The binder covers a surface of large ribosomal subunit protein uL30 where several helices meet a long loop near the C-terminus, mixing exposed aromatic side chains with arginines and glutamates. The binder is a 122-residue nanobody.

Target sequence: MADSASKKLPTAPESLLKKRKNRQTEKAKRAQARLLAKKENAKKRRVIFKRAEDYIREYKKRERDTVRLHRQARKHGNFYVEDEPRLAFVIRIRGINGVSPRVRKVLQLLRLRQIHNGVFVRLNKATLQMLRLVEPYIAWGYPNLKSVRELIYKRGFAKIKNGSRIPMTDNAIIEGALGKFGIICVEDLIHEIFTTGENFKQASNFLWPFKLSSPRNGYRKKGNHFVEGGDYGNREKFINDFIRRMN

Starting nanobody: AVQLQASGGGFVQPGGSLRLSCAASGFTFDDAIMGWFRQAPGKEREFVSYISGFGGNTYYEDSVKGRFTISRDNSKNTVYLQMNSLRAEDTATYYCAARVQVPGSDGPETYWGQGTQVTVSS

Predicted structure:
Amino acid sequence: MADSASKKLPTAPESLLKKRKNRQTEKAKRAQARLLAKKENAKKRRVIFKRAEDYIREYKKRERDTVRLHRQARKHGNFYVEDEPRLAFVIRIRGINGVSPRVRKVLQLLRLRQIHNGVFVRLNKATLQMLRLVEPYIAWGYPNLKSVRELIYKRGFAKIKNGSRIPMTDNAIIEGALGKFGIICVEDLIHEIFTTGENFKQASNFLWPFKLSSPRNGYRKKGNHFVEGGDYGNREKFINDFIRRMN
Amino acid sequence: AVQLQASGGGFVQPGGSLRLSCAASGFTFDDAIMGWFRQAPGKEREFVSYISGFGGNTYYEDSVKGRFTISRDNSKNTVYLQMNSLRAEDTATYYCAARVQVPGSDGPETYWGQGTQVTVSS
């Protein structure tokens, strides 16, 4: 018994050996988790790419159908009447000074709190009445697909749960907020907005109101209607040129 | 060439009604935003109303709301202004306008008709 308690210590204590083992196990778990995540991300990218292809075909088919219907009507001496637009883009062009309480409330309900804020609006009887009430303060019209895409890609910001405004740098941000509606990527979001789908309200509220620049080459006359050569009011398809000047 | 021909003006007593018409040619009518303006002698031309290409969006100057109704018939290339409950201050030359882009232009331009006289007097 003379030397048992004083025998040489192990080169490494047992507690240190357990720490080394635990680190190795956690490292292996992280490596496998990264591999599984890489595989899932690759699968998700394939799904997203397939959806984008399907959307492109859908958009091209809509365009061809419109051209064909116009040609067929003209061949029979008729006019093809397009459906009323269901999507608007609304830009606030006048500031906060001298705004009546009623106009201020409607602009707030539209989320147009600052000059050059822009929002997508689904057109119905109620929203058209809101737009009429604030007509002198806004320029609005019917955005095309290119405008919707360029706005969302260049100036698209998300409203996340804590109320923060963050750039949409990753599809995970979109999927986290809108995944329960089947919207998992930017192209799904663009499609939902452009087609005014069943989840338009959720998709449009997810988008922070766009913060646009003042228009290049300035305004013609903010106090005048577009129809007389000014800037305010409904400019229909010509909103797309205005968006390009402000985006 | 773009042409806008306004008609339907005339002499009417206060409280009466008139229906103005503006026939358009020389552009794609469905693409145009149409409007009515008026000018009394010695005054600047003032806005009355406008209507979108599809007819779903209308807007009126405050003094004519509830009395005037703008409408359009795209099959006839014509815009209308139904004026009810006319007052002496509605006396003016009424002009139709079209905001549209014609082929070869750099952007949309406003085209004006020659106008039609409306006189409201007892």
């Amino acid at each position: 018994m003379a030397d048992s308690a004083s025998k040489k210590l192990p080169t490494a204590p047992e507690s240190l050996l357990k720490k080394r083992k635990n680190r190795q196990t956690e490292k292996a778990k992280r490596a496998q988790a990264r591999l599984l995540a890489k595989k899932e991300n690759a699968k998700k990218r394939r799904v997203i790419f397939k959806r984008a292809e399907d959307y492109i075909r859908e958009y091209k088919k809509r365009e061809r159908d419109t051209v064909r219907l116009h040609r067929q009507a003209r061949k029979h001496g008729n006019f093809y009447v397009e459906d009323e637009p269901r999507l608007a883009f609304v830009i606030r062009i006048r500031g906060i000074n001298g705004v009546s309480p009623r106009v201020r409330k409607v602009l707030q309900l539209l989320r147009l709190r600052q000059i050059h804020n822009g929002v997508f609006v689904r057109l119905n009887k109620a929203t058209l009445q809101m737009l009429r009430l604030v007509e002198p303060y806004i320029a609005w019209g019917y955005p095309n697909l290119k405008s919707v895409r360029e706005l969302i890609y260049k100036r698209g910001f998300a409203k996340i749960k804590n109320g923060s405004r963050i750039p949409m740098t990753d599809n995970a941000i979109i999927e986290g907020a809108l995944g329960k509606f089947g919207i998992i990527c930017v192209e799904d979001l663009i499609h939902e907005i452009f087609t005014t789908g069943e989840n338009f309200k959720q998709a449009s509220n997810f988008l922070w109101p766009f913060k646009l620049s003042s228009p290049r080459n300035g305004y013609r006359k903010k106090g005048n209607h577009f129809v007389e050569g000014g800037d305010y009011g409904n400019r229909e398809k010509f909103i797309n040129d205005f968006i390009r000047r402000m985006n | 060439a773009v042409q806008l021909q306004a008609s339907g003006g005339g002499f009417v007593q206060p409280g009466g009604s008139l229906r103005l018409s503006c026939a358009a040619s020389g552009f794609t009518f469905d693409d145009a935003i149409m409007g009515w303006f008026r000018q009394a002698p010695g005054k600047e031309r003032e806005f009355v109303s406008y209507i979108s290409g599809f007819g779903g969006n209308t807007y009126y100057e405050d003094s004519v709301k509830g009395r005037f109704t703008i409408s359009r018939d795209n099959s006839k290339n014509t815009v209308y202004l139904q004026m009810n409950s006319l007052r002496a201050e509605d006396t003016a030359t009424y002009y139709c306008a079209a905001r549209v882009q014609v082929p070869g232009s750099d952007g949309p331009e406003t085209y004006w008709g020659q106008g039609t006289q409306v006189t409201v007097s007892s």

Nothing here is measured: every structure and every effect on binding comes from a computational prediction. Numbering runs sequentially along each chain rather than following an antibody scheme. Each mutant is made from, and compared with, the reference, meaning the best design so far.

## Mutant 1: Y59H

Problem: Is Y59H, in CDR2, likely to harm binding?

Solution: Yes, it is predicted to be very harmful. Binder Y59 lies against R132 and E135 on a target helix. Histidine hydrogen-bonds to both but no longer packs against E135. Nearby, binder Y50 loses its hydrogen bond to the target's N234 backbone, and the binder's T58 backbone loses its bond to target R132. The larger ring may help seat this whole stretch. The starting design remains the reference.

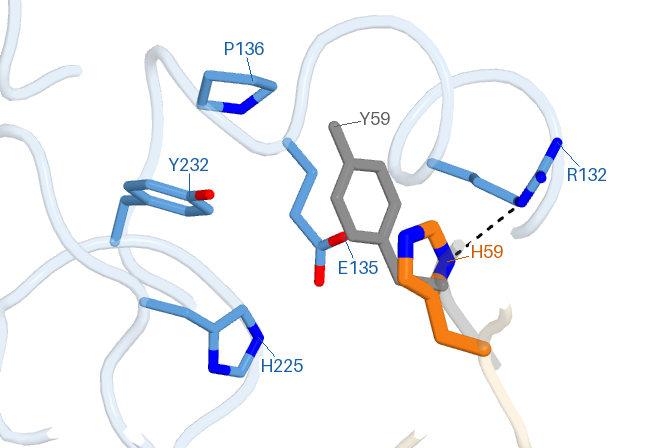
Y59H beside target R132 and E135, with the old side chain gray, the new one orange and target residues blue. Throughout, dashed lines are the polar contacts of just the one model drawn; only those that persist from model to model count as bonds in the text.

## Mutant 2: N57Q

Problem: Is N57Q, in CDR2, expected to increase affinity for the target?

Solution: Yes, an increase is expected. Binder N57 only grazes target L128, W140 and N234. Glutamine carries the same amide one carbon farther out and hydrogen-bonds to target Y142, so the added reach probably explains the gain. This mutant becomes the reference.

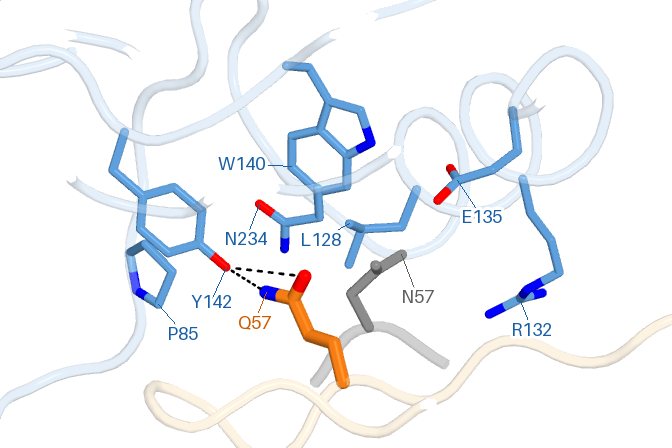
N57Q among target L128, W140, Y142 and N234.

## Mutant 3: S52T and G55D

Problem: Are S52T and G55D, both in CDR2, predicted to strengthen or weaken binding?

Solution: They are predicted to strengthen it greatly. Binder T52 keeps serine's contact with target E236 and adds target N234. Where G55 hardly meets the target, D55 forms a salt bridge with target R86 and a hydrogen bond to target Y142, despite the like charge of E236 nearby. In CDR1, binder D30 moves from target F79 to R74, and binder D31 gains a salt bridge with that arginine.

Pairing acids with exposed arginines plausibly helps, though this comparison cannot divide the credit between the mutations. Both join N57Q in the new reference.

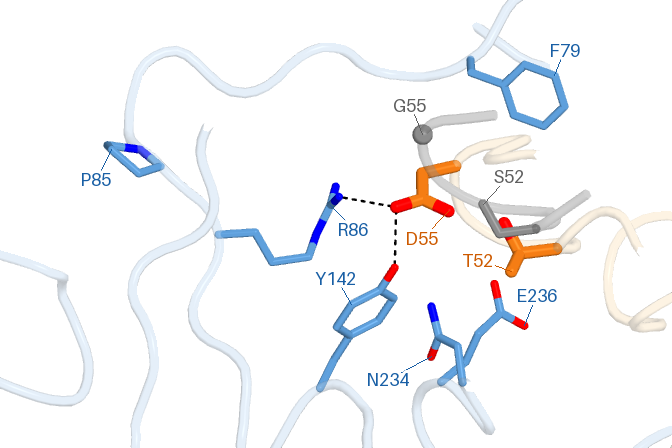
S52T and G55D with target R86, Y142, N234 and E236.

## Mutant 4: D30Y and G56Y

Problem: Should we worry that D30Y in CDR1 and G56Y in CDR2 might wreck binding?

Solution: Yes, binding is predicted to worsen sharply. Binder Y30 rests on target F79, giving up aspartate's contacts with target R74, and the neighbouring D31 salt bridge disappears. Binder G56 brushes target F79, whereas Y56 finds no lasting partner. Losing R74 may matter, but either mutation could be responsible. Neither is kept.

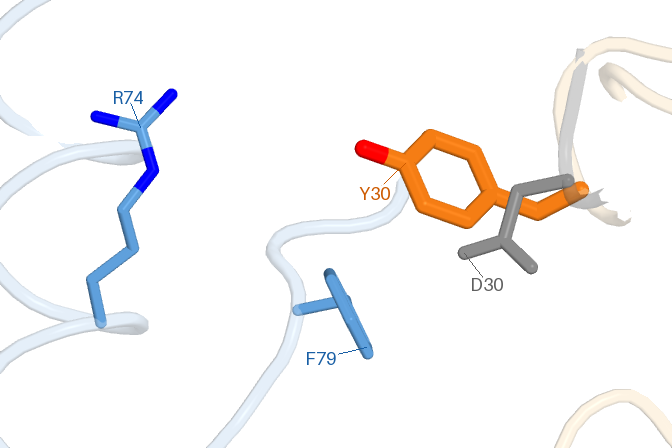
D30Y with target R74 and F79.

## Mutant 5: G53Y

Problem: Tighter or looser binding after G53Y in CDR2?

Solution: Much looser, the model predicts. Binder residue 53 hydrogen-bonds to target E236 through its backbone either way, and the ring adds no steady contact. Meanwhile binder D30 and D31 lose their packing and salt bridge with target R74, and binder F54 leaves target H70. Accommodating the ring seems to displace its neighbours. The reference stands.

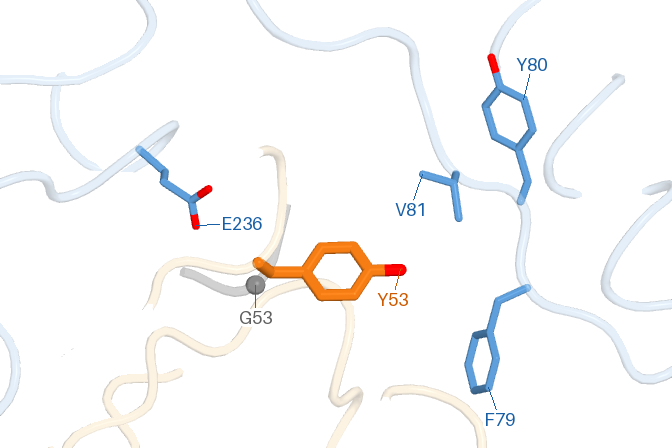
G53Y near target F79, Y80, V81 and E236.

## Mutant 6: G53M and Q57E

Problem: With G53M and Q57E in CDR2, does the binder hold the target any differently?

Solution: Not really; the predicted hold is about the same. Binder M53 keeps the backbone bond and lies against target E236 and K237. Binder Q57, which in the current reference hydrogen-bonds to target R132, becomes a glutamate that forms a salt bridge there. Binder D55 stops packing against target Y142. The mutations may each be neutral or may offset one another, and neither is carried forward.

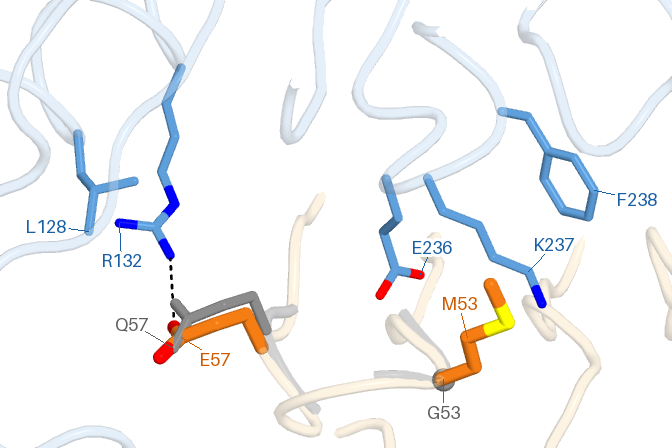
G53M and Q57E with target R132, E236 and K237.

## Mutant 7: G53W

Problem: Is G53W likely to be harmful to binding?

Solution: Yes, harm is predicted. Tryptophan preserves the backbone bond to target E236 without adding contacts of its own. Packing is lost between binder D30 and target R74, binder I33 and target E236, and binder F54 and target H70. As with tyrosine, a rigid ring appears harder to accommodate than flexible methionine. Glycine stays.

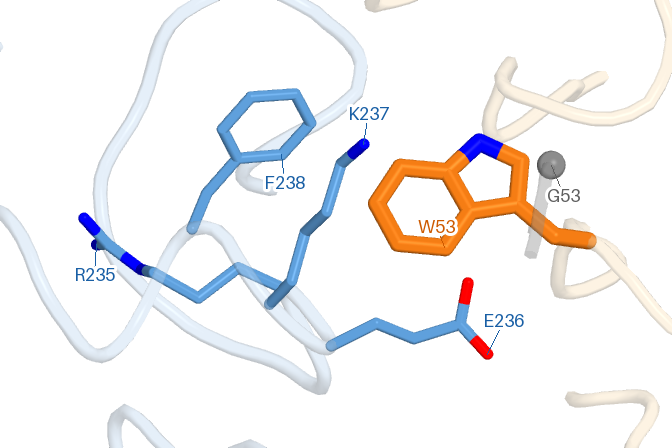
G53W beside target R235, E236, K237 and F238.

## Mutant 8: D30Q and A97F

Problem: Are D30Q in CDR1 and A97F in CDR3 expected to raise affinity?

Solution: No, a large decrease is expected. In the reference, binder D30 engages target R74, and binder A97 just reaches target V227. The mutant cannot be placed reliably on the target, so no new contacts explain the result. Crowding by phenylalanine and loss of the acid are both possible causes. The reference is unchanged.

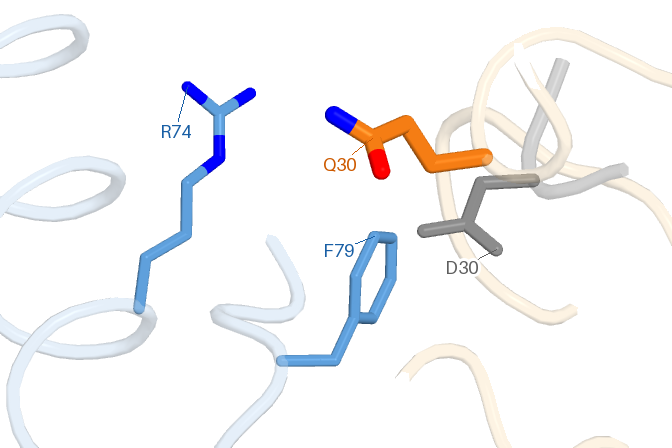
D30Q with target R74 and F79.

## Mutant 9: D55L

Problem: Is D55L, in CDR2, predicted to strengthen or weaken binding?

Solution: It is predicted to weaken it. Leucine still touches target R86 and Y142 but cannot make aspartate's salt bridge or side-chain hydrogen bond. Binder D31 also trades target R74 for K237. Aspartate's polar contacts appear to be worth more than relief from the like charge of target E236. D55 is retained.

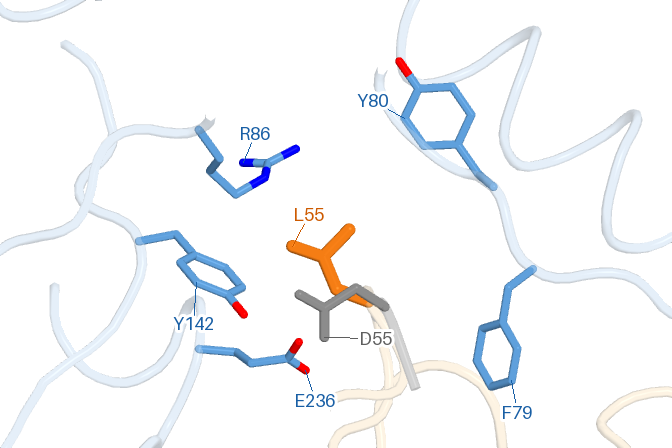
D55L with target R86, Y142 and E236.

## Mutant 10: I33T and D55A

Problem: Is there reason to fear for binding with I33T in CDR1 and D55A in CDR2?

Solution: Yes, predicted binding is far worse. Binder I33 nestles against F226, V227, R235 and E236 of the target, while binder D55 pairs with target R86. Threonine offers less nonpolar surface and alanine has no charge, but the model finds no dependable arrangement for the complex, and this pair alone cannot assign blame. Both are discarded.

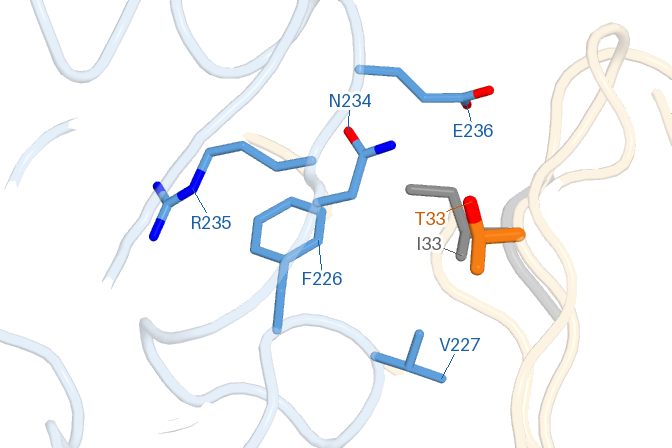
I33T, laid onto the reference pose, with target F226, V227, R235 and E236.

## Mutant 11: Y50F

Problem: Does Y50F, in CDR2, make binding tighter or looser?

Solution: Far looser, by prediction. Binder Y50 hydrogen-bonds to target E135 and the backbone of target N234, bridging a helix and the long loop. Phenylalanine keeps the ring's contacts with target H225 and V227 but loses those bonds, and binder Q57 loses its bond to target R132. Since only the hydroxyl is removed, it probably acts as an anchor. The reference keeps tyrosine.

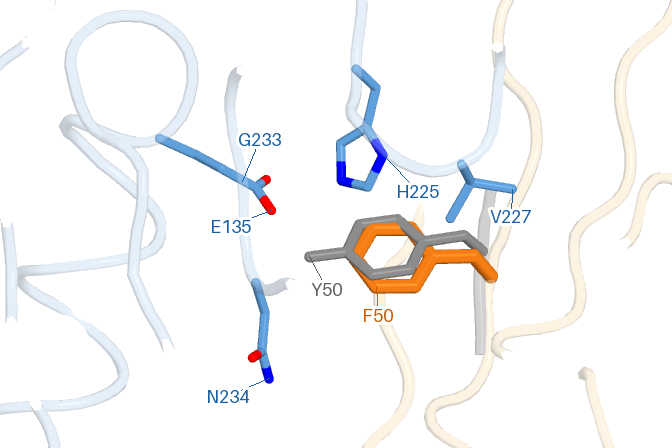
Y50F among target E135, H225, V227 and N234.

## Mutant 12: I33T

Problem: If we swap in I33T alone, does the binder hold on any differently?

Solution: Yes, it is predicted to lose much of its hold. With isoleucine's fit against target F226 and V227 altered, the model again settles on no trustworthy placement. A smaller, polar side chain presumably suits this hydrophobic patch poorly. I33T therefore suffices for a large predicted loss without D55A, and it is not kept.

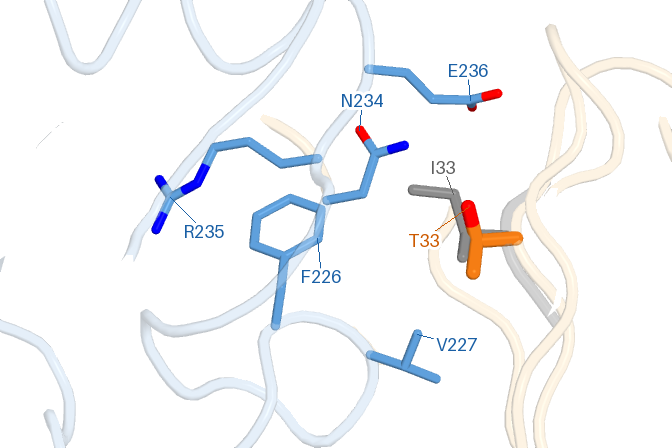
I33T alone, superimposed on the reference pose, beside target F226, V227, R235 and E236.

## Mutant 13: Q101I

Problem: Is Q101I, in CDR3, likely to hurt binding?

Solution: Yes, it is predicted to hurt. Both glutamine and isoleucine lie against target F238, and binder F54 and Y59 even gain contacts, with target K237 and N234 respectively. The contacts do not explain the decline. Q101 stays.

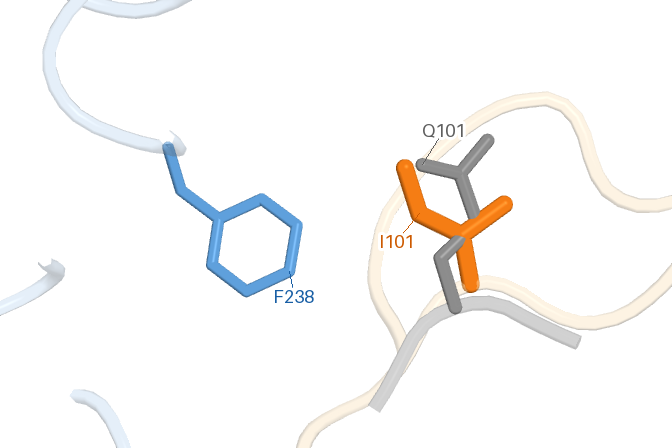
Q101I beside target F238.

## Mutant 14: G56L

Problem: Is G56L, in CDR2, expected to increase affinity?

Solution: No, a decrease is expected. Glycine lightly touches target F79, while leucine makes no consistent contact. Binder F54 shifts from target H70 toward E82 and P85, and binder D30 and D31 lose their packing and salt bridge with target R74. Glycine may permit a loop shape that keeps those contacts aligned. The reference stands.

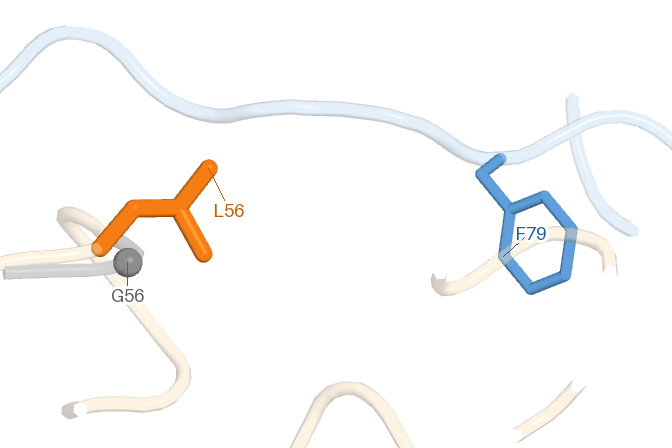
G56L near target F79.

## What the predictions favor

The best design overall is mutant 3, carrying S52T, G55D and N57Q. It is predicted to bind far better than the start, with a confidently modelled interface.

Final nanobody: AVQLQASGGGFVQPGGSLRLSCAASGFTFDDAIMGWFRQAPGKEREFVSYITGFDGQTYYEDSVKGRFTISRDNSKNTVYLQMNSLRAEDTATYYCAARVQVPGSDGPETYWGQGTQVTVSS

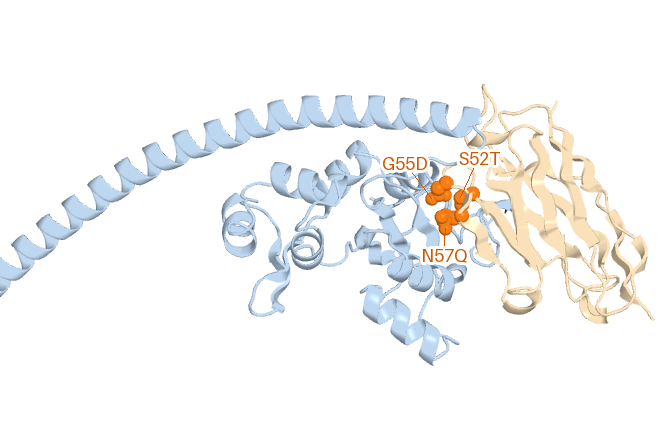
The final complex, with the target pale blue, the binder pale orange and the side chains that differ from the start as orange spheres.

The predictions favor a hydrophobic isoleucine at binder position 33, against target F226 and V227, and tyrosines at binder 50 and 59. The first tyrosine offers its hydroxyl to target E135 and N234, and the second lays its ring on target R132 and E135. Binder framework residues F37, F47 and W112 and CDR3 residues R99, P108 and T110 also cover the target's H225 to E228 stretch, though no mutant tests them.

Around this core, the favored design meets target arginines with acids: binder D55 at R86, and binder D30 and D31 at R74. Binder T52 accompanies D55, with its own contribution unresolved. Glutamine is preferred to asparagine at binder 57 and to isoleucine at 101.

The changes to avoid in the binder are aromatic rings at 53, bulky replacements for glycine at 56, threonine at 33, histidine at 59, and removal of the Y50 hydroxyl or the D55 charge.